# Designing a minibinder against a PqqD family protein

The target is a PqqD family protein of the HPr-rel-A system from *Plasticicumulans lactativorans*, and the sequence used here may be just one domain of it. The binding site spans a sheet of strands, the adjoining loops and one side of a helix.

Target sequence: MVATSARGCWRINPTCILHWRHWDEGYVLFDAASGLTHALNVIGAVCLETLAAGSRDEAELAAAVRHELDLGPDELSAGELHLLLARFDELGLAEPVSA

Starting binder, 80 residues: MGKIVTKKIEVDGKEMTLIINPLSENEAKIYVLNGDKYKALHMFSDNINEIAEKIAKKWLRWLKELGMGDFTPKNLKLEQ

Predicted complex (target, then binder):
């Protein structure tokens, strides 16, 4: 499949081999492919876990994260989610894909 | 943003150095130095200085369980 548009849809970076721990202090993610480790807050962790179950557009992802964490619309804006996803892209954890 | 924090920590009876290098208000790069070798993790948190040592210690033990406990040789400069 050749992607023609990647705006608005995201997936876990397919090169990652992810291992998770949830400790009292936070969520920690080890990528065995890169050797990199990331400690995350709960919103970041649920975001990536949701993407690991399948690619999502940003609206679907926001809805899933808000549902899982019982968040109101003011607690995770669309802009905030987009910035988080852009940061995960910079870190090699997620990437945009064609819808 | 914040200042680099350096402190000694003990991991399984061995003294190591923890470095917290802030990247933004809620992000930092965390280094653990073991002699001339290191490990690093990236951290998102609103309370990095409060949790970094606890996370680092648990993380190092976890990496040993995964067979990934070997530290990386460092050059004369830490990653900056």
């Amino acid at each position: 499949m050749v992607a023609t548009s990647a705006r608005g849809c995201w997936r876990i970076n397919p090169t990652c081999i992810l291992h998770w721990r949830h400790w009292d202090e936070g969520y920690v993610l080890f990528d065995a492919a890169s050797g990199l480790t990331h400690a995350l807050n709960v919103i970041g962790a649920v975001c990536l876990e949701t993407l690991a179950a399948g690619s999502r557009d940003e609206a679907e992802l926001a809805a899933a994260v808000r549902h899982e964490l019982d968040l109101g619309p003011d607690e995770l804006s669309a802009g905030e989610l987009h910035l988080l996803l852009a940061r995960f892209d910079e870190l090699g954890l997620a990437e945009p894909v064609s819808a | 943003m914040g200042k680099i924090v350096t402190k000694k920590i003990e991991v399984d009876g061995k003294e190591m150095t923890l470095i917290i290098n802030p990247l933004s208000e809620n992000e930092a790069k965390i280094y653990v130095l073991n002699g001339d070798k290191y490990k690093a993790l990236h951290m998102f948190s609103d309370n990095i200085n409060e949790i970094a040592e606890k996370i680092a210690k648990k993380w190092l033990r976890w990496l040993k369980e995964l067979g990934m406990g070997d530290f990386t040789p460092k050059n004369l400069k830490l990653e900056q």

The binder's fourth strand pairs with the target backbone at T37 and A39, close to the target helix that carries R87 and L91. The binder's first helix lies across the target's sheet, reaching from loop residue E25 over W23 and V28 to F30.

Every structure and binding outcome here is a computational prediction, and none comes from an experiment. Each design adds mutations to the best binder so far, called the template, and is compared with it.

## The end of the helix and the pairing strand

The first design is E65D/L66V, at the end of the binder's helix, where E65 grazes target R21 and L66 rests on target F30. Per the model, the pair probably lowers affinity sharply. Neither new residue keeps a steady contact with the target. Both mutations preserve the chemistry but shorten the side chain, so lost reach is a likely cause, though their effects cannot be separated.

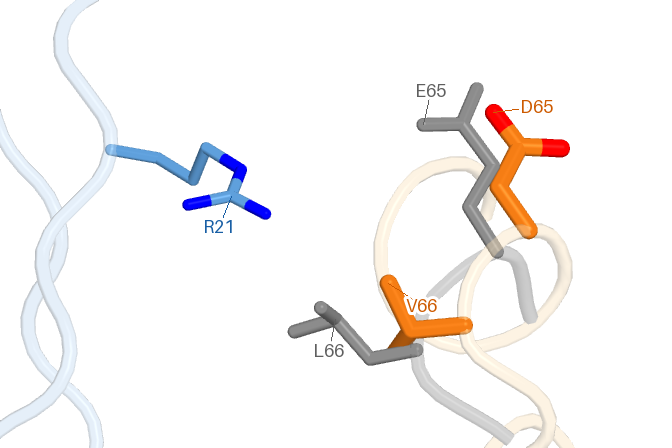
E65D/L66V near target R21, with the old binder laid onto the new pose; old side chains are gray, new ones orange and target residues blue. Each close-up shows one of several predicted models, with close polar atoms joined by dashes; the text goes by what most predictions agree on, which may be fewer bonds.

L41H/F44D changes the pairing strand. Binder L41 touches target T37, while F44 forms a backbone hydrogen bond with target A39 and nestles against L40, R87 and L91. Relative to the template, the predicted association is far weaker. The model cannot place this binder reliably. Putting a charged aspartate among leucines is plausibly costly, but the histidine may contribute too.

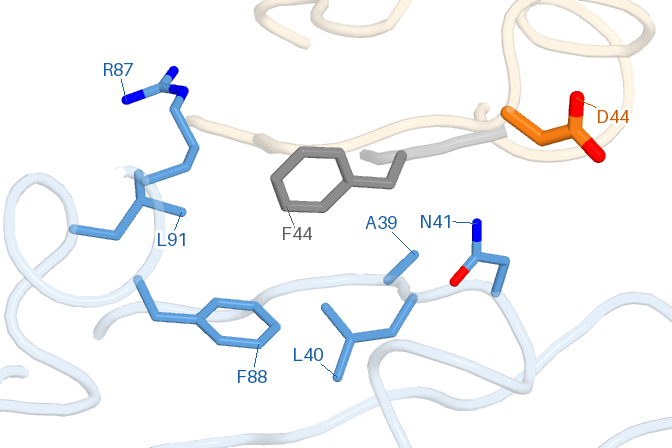
F44D laid onto the earlier design's pose, among target A39, L40, R87 and L91.

E27L/F44L puts leucine in that same phenylalanine's place and also replaces binder E27, which forms a salt bridge with target R87. This design is predicted to be affinity-lowering. L27 touches target R87 and L91 but cannot pair charges. L44 makes backbone hydrogen bonds to target A39 and N41 and contacts L40, L84, R87 and F88, while binder I55 and W59 both lose target W23. Those losses and the missing salt bridge may outweigh the new contacts.

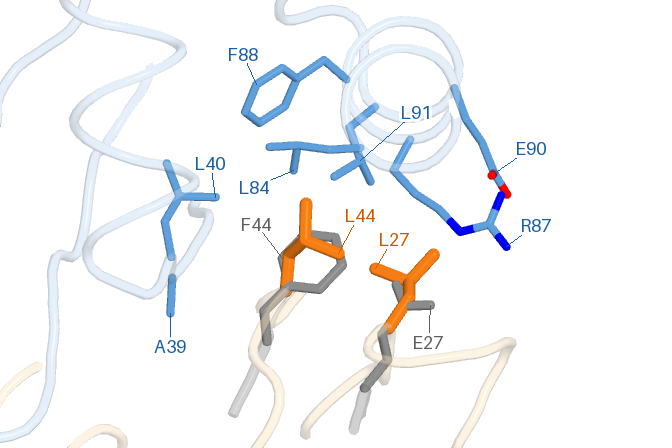
E27L/F44L with target L40, L84, R87, F88 and L91.

## The helix and loop over the target's sheet

Next is W62E/M68W. Binder W62 spreads across target H19, W20, R21, W23, V28 and F30, and M68, in the loop after the helix, leans on F30. In the model, these mutations seem to strongly disfavor complex formation. The binder shifts, and its I55 loses target V28. W68 still touches target F30, but E62 keeps only R21, through packing and a salt bridge. That charge pair is probably a poor substitute for tryptophan's broad ring.

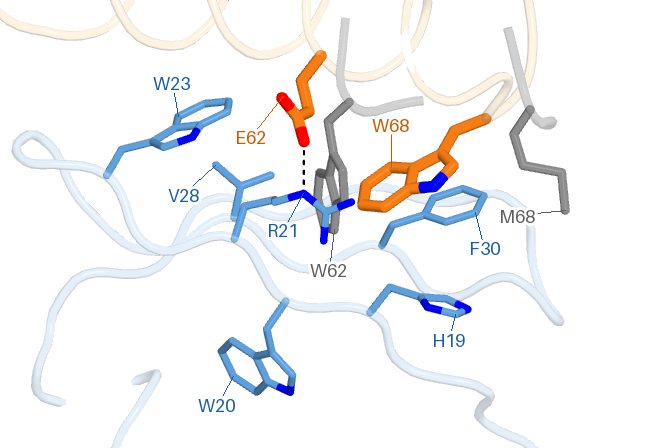
W62E/M68W against target H19, W20, R21, W23, V28 and F30.

W59P replaces a binder tryptophan that lies against target W23 and T37 and hydrogen-bonds to T37. This design is expected to bind far more weakly than the template. No trustworthy bound structure emerges. Proline removes the aromatic ring and lacks the backbone NH that a helix relies on, so the damage could involve both the interface and the fold.

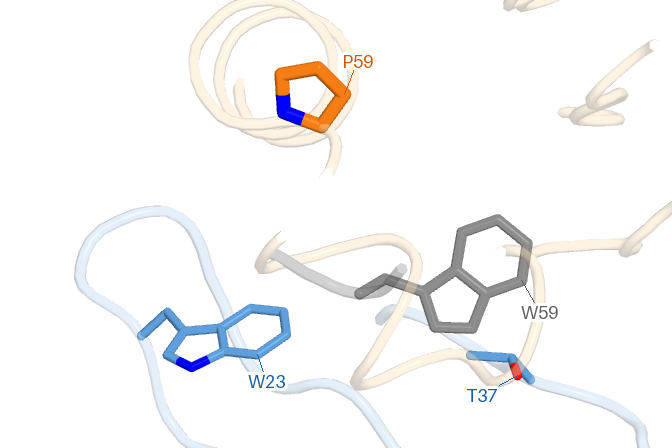
W59P laid onto the earlier design's pose, beside target W23 and T37.

L63Y/L66Q swaps two binder leucines that both sit against target F30. Predicted binding worsens greatly. Y63 finds no lasting contact, and Q66 only brushes target R21. Binder I55 also loses target W23, and W62 loses W20. A bulky tyrosine and a polar glutamine together appear unable to reproduce the leucines' fit around F30.

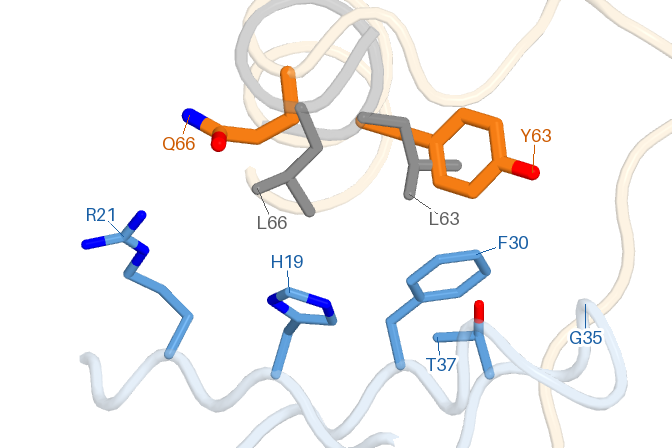
L63Y/L66Q near target H19, R21, F30 and T37.

M68Q changes only the binder's loop methionine, another neighbor of target F30. According to the model, it probably boosts affinity, and it becomes the template. Q68 still rests on F30, so the contacts do not explain the gain. One possibility is that glutamine offers similar reach with a polar tip better suited to a loop near water.

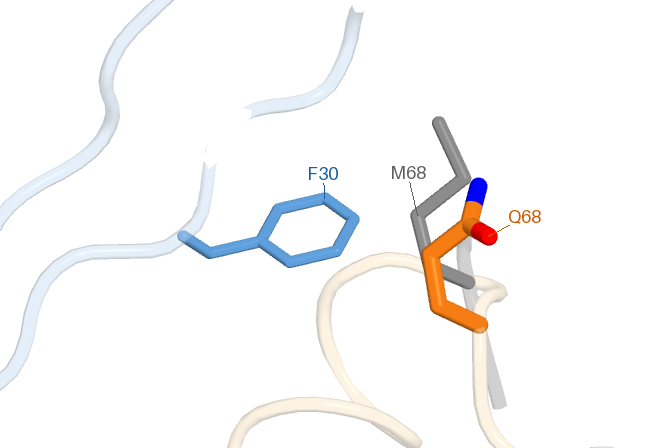
M68Q beside target F30.

## The binder's strands and helix together

L23I alters the binder's second strand, where L23 makes glancing contact with target R87. Relative to the new template, the computed association is essentially unchanged, and the mutation is not kept. Isoleucine skims R87 just as lightly, which suggests that the interface depends little on how this side chain branches.

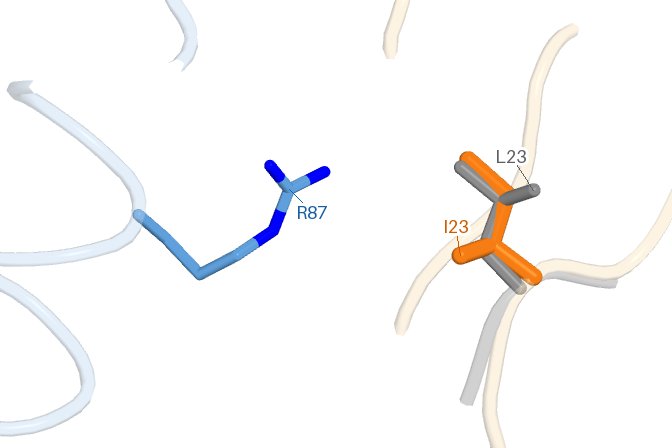
L23I near target R87.

H42L/W62S changes strand and helix at once. Binder H42 pairs with the target backbone at T37 and A39, hydrogen-bonds to R87 and touches L91. W62 covers its patch of the target's sheet, which in this template includes L29. The design is predicted to be strongly affinity-lowering. Its position on the target is uncertain. Serine is presumably too small to stand in for tryptophan, and leucine has no side-chain hydrogen bond to offer, so either could be responsible.

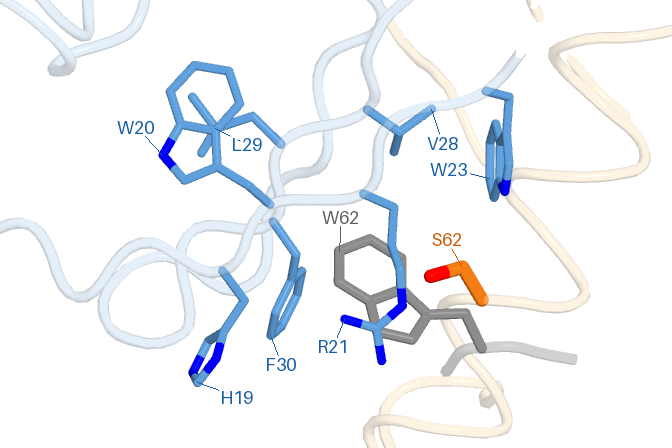
W62S with target H19, W20, R21, W23, V28, L29 and F30.

L41V/W62M replaces the same tryptophan along with binder L41, which here touches target T37 and A39. Compared with the template, the pair seems to heavily disfavor the modelled complex. Again there is no dependable pose to inspect. Both replacements are hydrophobic, hinting that oiliness without the original size and shape is insufficient at one or both positions.

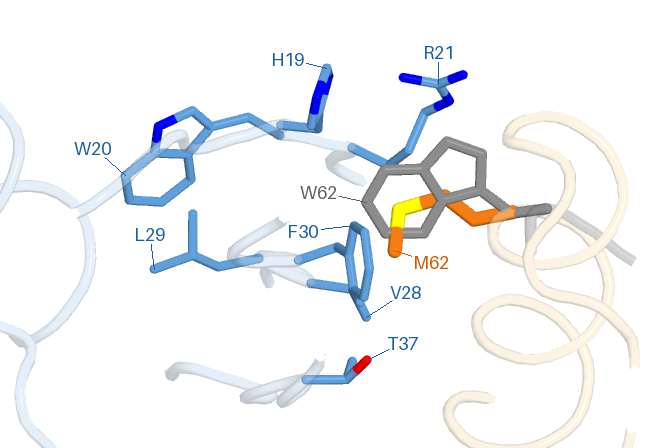
W62M with target H19, W20, R21, V28, F30 and T37.

F44Y/L66H adds a hydroxyl to the binder ring beside target L40, R87 and L91, and exchanges a leucine on target F30 for histidine. This binder is predicted to hold on far more weakly than the template. The model settles on no convincing placement. Each mutation brings a polar group to a largely nonpolar contact, where shedding water may be costly.

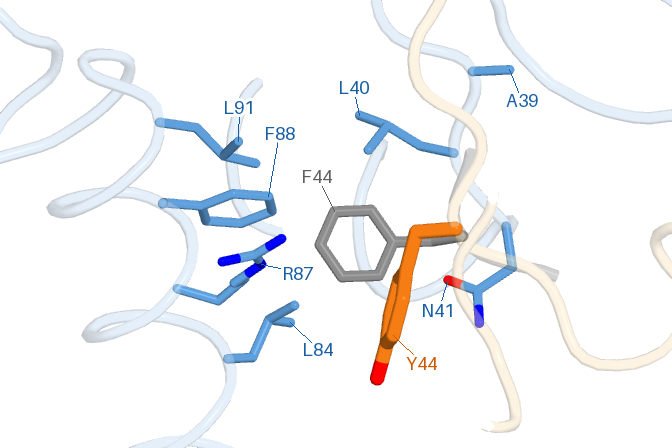
F44Y among target L40, L84, R87, F88 and L91.

L66E changes that leucine on target F30 by itself. Computed binding worsens by a wide margin. E66 leaves F30 and forms a salt bridge with target R21, while binder E65 loses the bridge it makes to R21 in the template. The binder apparently trades one charge pair for another and gives up hydrophobic packing in the process.

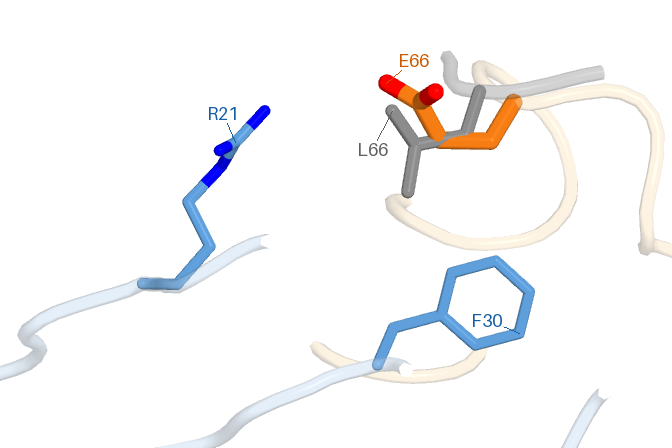
L66E with target R21 and F30.

I55D replaces a binder isoleucine tucked against target W23, E25 and V28. Per the model, it probably reduces affinity severely. The bound arrangement is too uncertain to read contacts from. A likely problem is that aspartate would put a negative charge against nonpolar side chains and near the negative E25.

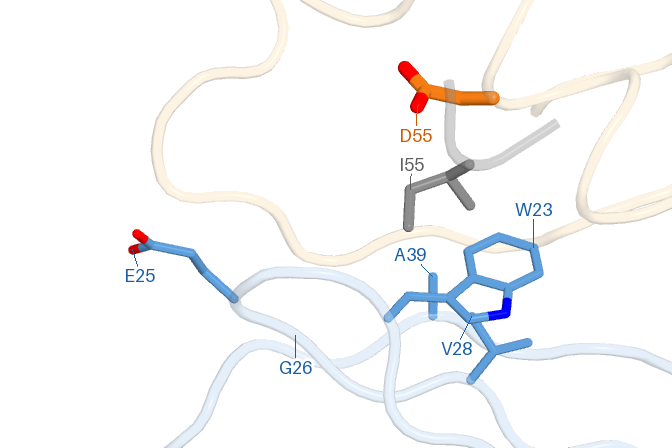
I55D laid onto the earlier design's pose, near target W23, E25 and V28.

F44M/L63M introduces methionine at two binder positions: F44, against target L40, R87 and L91, and L63, against F30. Relative to the template, the pair strengthens the predicted association, and both join M68Q in a new template. M44 keeps target L40 and R87, loses L91, and now makes backbone hydrogen bonds to N41 as well as A39. M63 stays on target F30, and binder H42 gains a hydrogen bond to target H38.

Flexible methionines may let the strands pair more closely while preserving nonpolar contact. Neither mutation can take the credit alone, and the N41 bond is not a sufficient explanation, since it also appears in E27L/F44L.

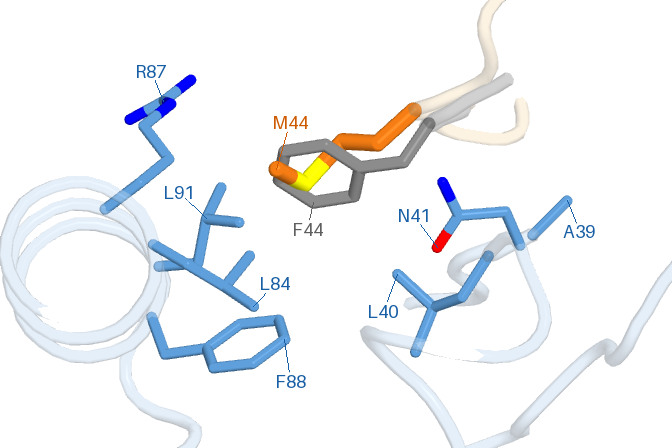
F44M among target A39, L40, N41, R87 and L91.

## Around target E25, the binder's loops and target T37

K54A trims a lysine in the binder's helix that lies against target E25. The model rates it as affinity-preserving, and the template stays. A54 still touches E25, and binder M44 picks up target F88. The lysine's charge may be dispensable because it is binder K58 that forms the salt bridge with E25.

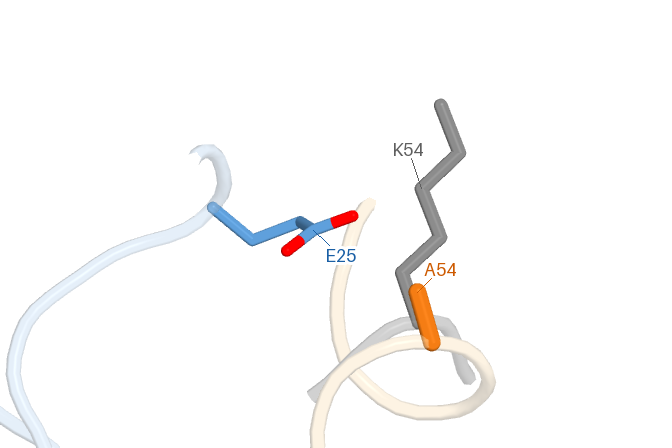
K54A beside target E25.

K54A/E79N combines that same change near target E25 with one at binder E79, a loop residue with no stable target contact. The pair seems to leave predicted complex formation unaffected and is not carried forward. A54 again touches E25, and N79 remains unengaged, which probably explains why it adds nothing.

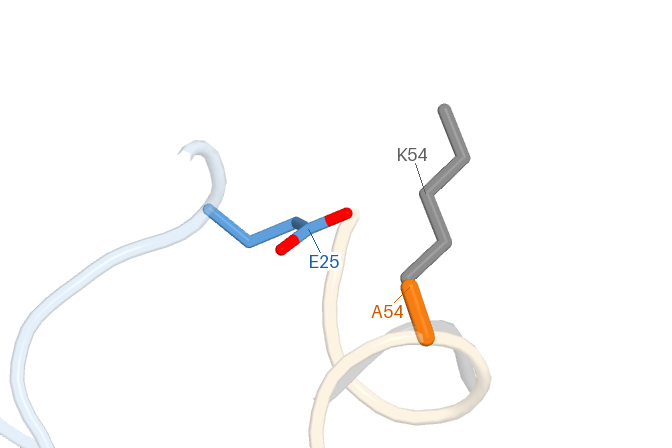
K54A, from the K54A/E79N design, beside target E25.

N26T changes another binder loop residue that has no regular partner on the target. This design is expected to bind about as strongly as the template, which is retained. T26 gains no steady contact either, so exchanging these small polar residues likely leaves the interface undisturbed.

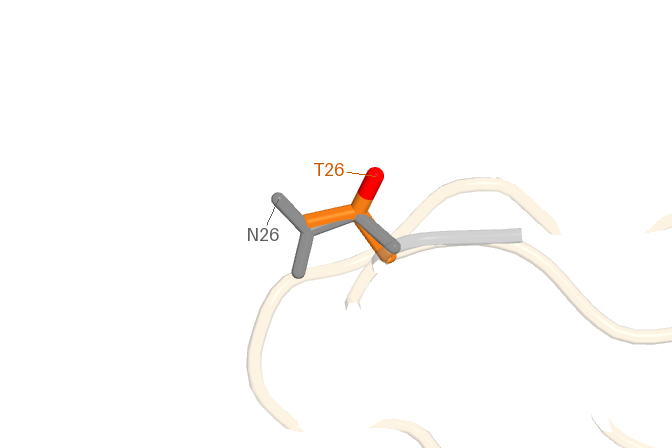
N26T, with no target residue close enough to be drawn.

L41M returns to the pairing strand, where the binder's leucine rests on target T37. Modelled binding holds, and the mutation is not adopted. M41 touches target A39 as well as T37, while binder I55 loses target W23. The gain and the loss may roughly cancel.

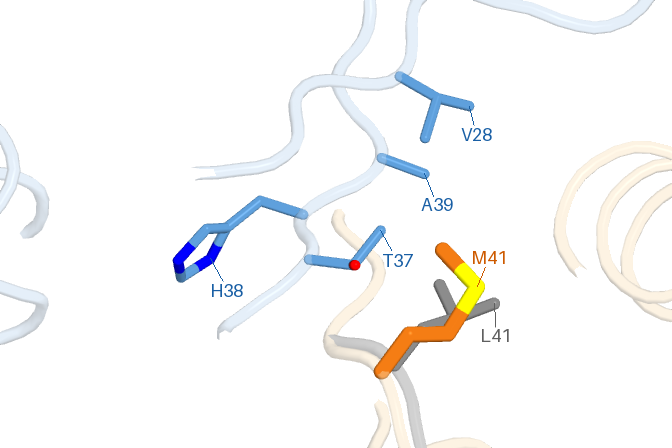
L41M with target V28, T37, H38 and A39.

## The whole interface

The best design overall is F44M/L63M/M68Q. Its predicted binding is far better than the starting binder's, and its interface is modelled with confidence.

Final sequence: MGKIVTKKIEVDGKEMTLIINPLSENEAKIYVLNGDKYKALHMMSDNINEIAEKIAKKWLRWMKELGQGDFTPKNLKLEQ

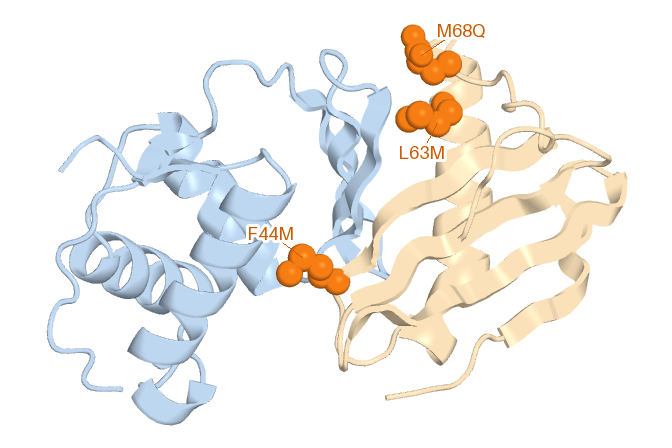
The final complex, with the target pale blue, the binder pale orange and the side chains that differ from the start shown as orange spheres.

The predictions favor a binder that pairs a strand with target T37, A39 and N41 and lays a hydrophobic helix face across the sheet. On the strand, binder position 41 accepts leucine or methionine, and H42 supplies hydrogen bonds. Position 44 does best with methionine, tested only alongside M63. Designs with aspartate, tyrosine or leucine there fare worse, though each carries a second mutation. Nearby, the best design keeps binder E27 paired with target R87.

On the helix, the predictions favor nonpolar I55, the large rings of W59 and W62, and methionine at 63 with leucine at 66 against target F30. Glutamine is preferred to methionine at loop position 68, while binder positions 23, 26, 54 and 79 tolerate the changes tried.

The clearest things to avoid are a negative charge at binder position 55 or 66 and proline at 59. Every design that replaces W62 also fares badly, although none changes it alone. In these models, the target rewards well-fitted nonpolar cover over W23, V28 and F30, and a new salt bridge to R21 does not make up for losing it.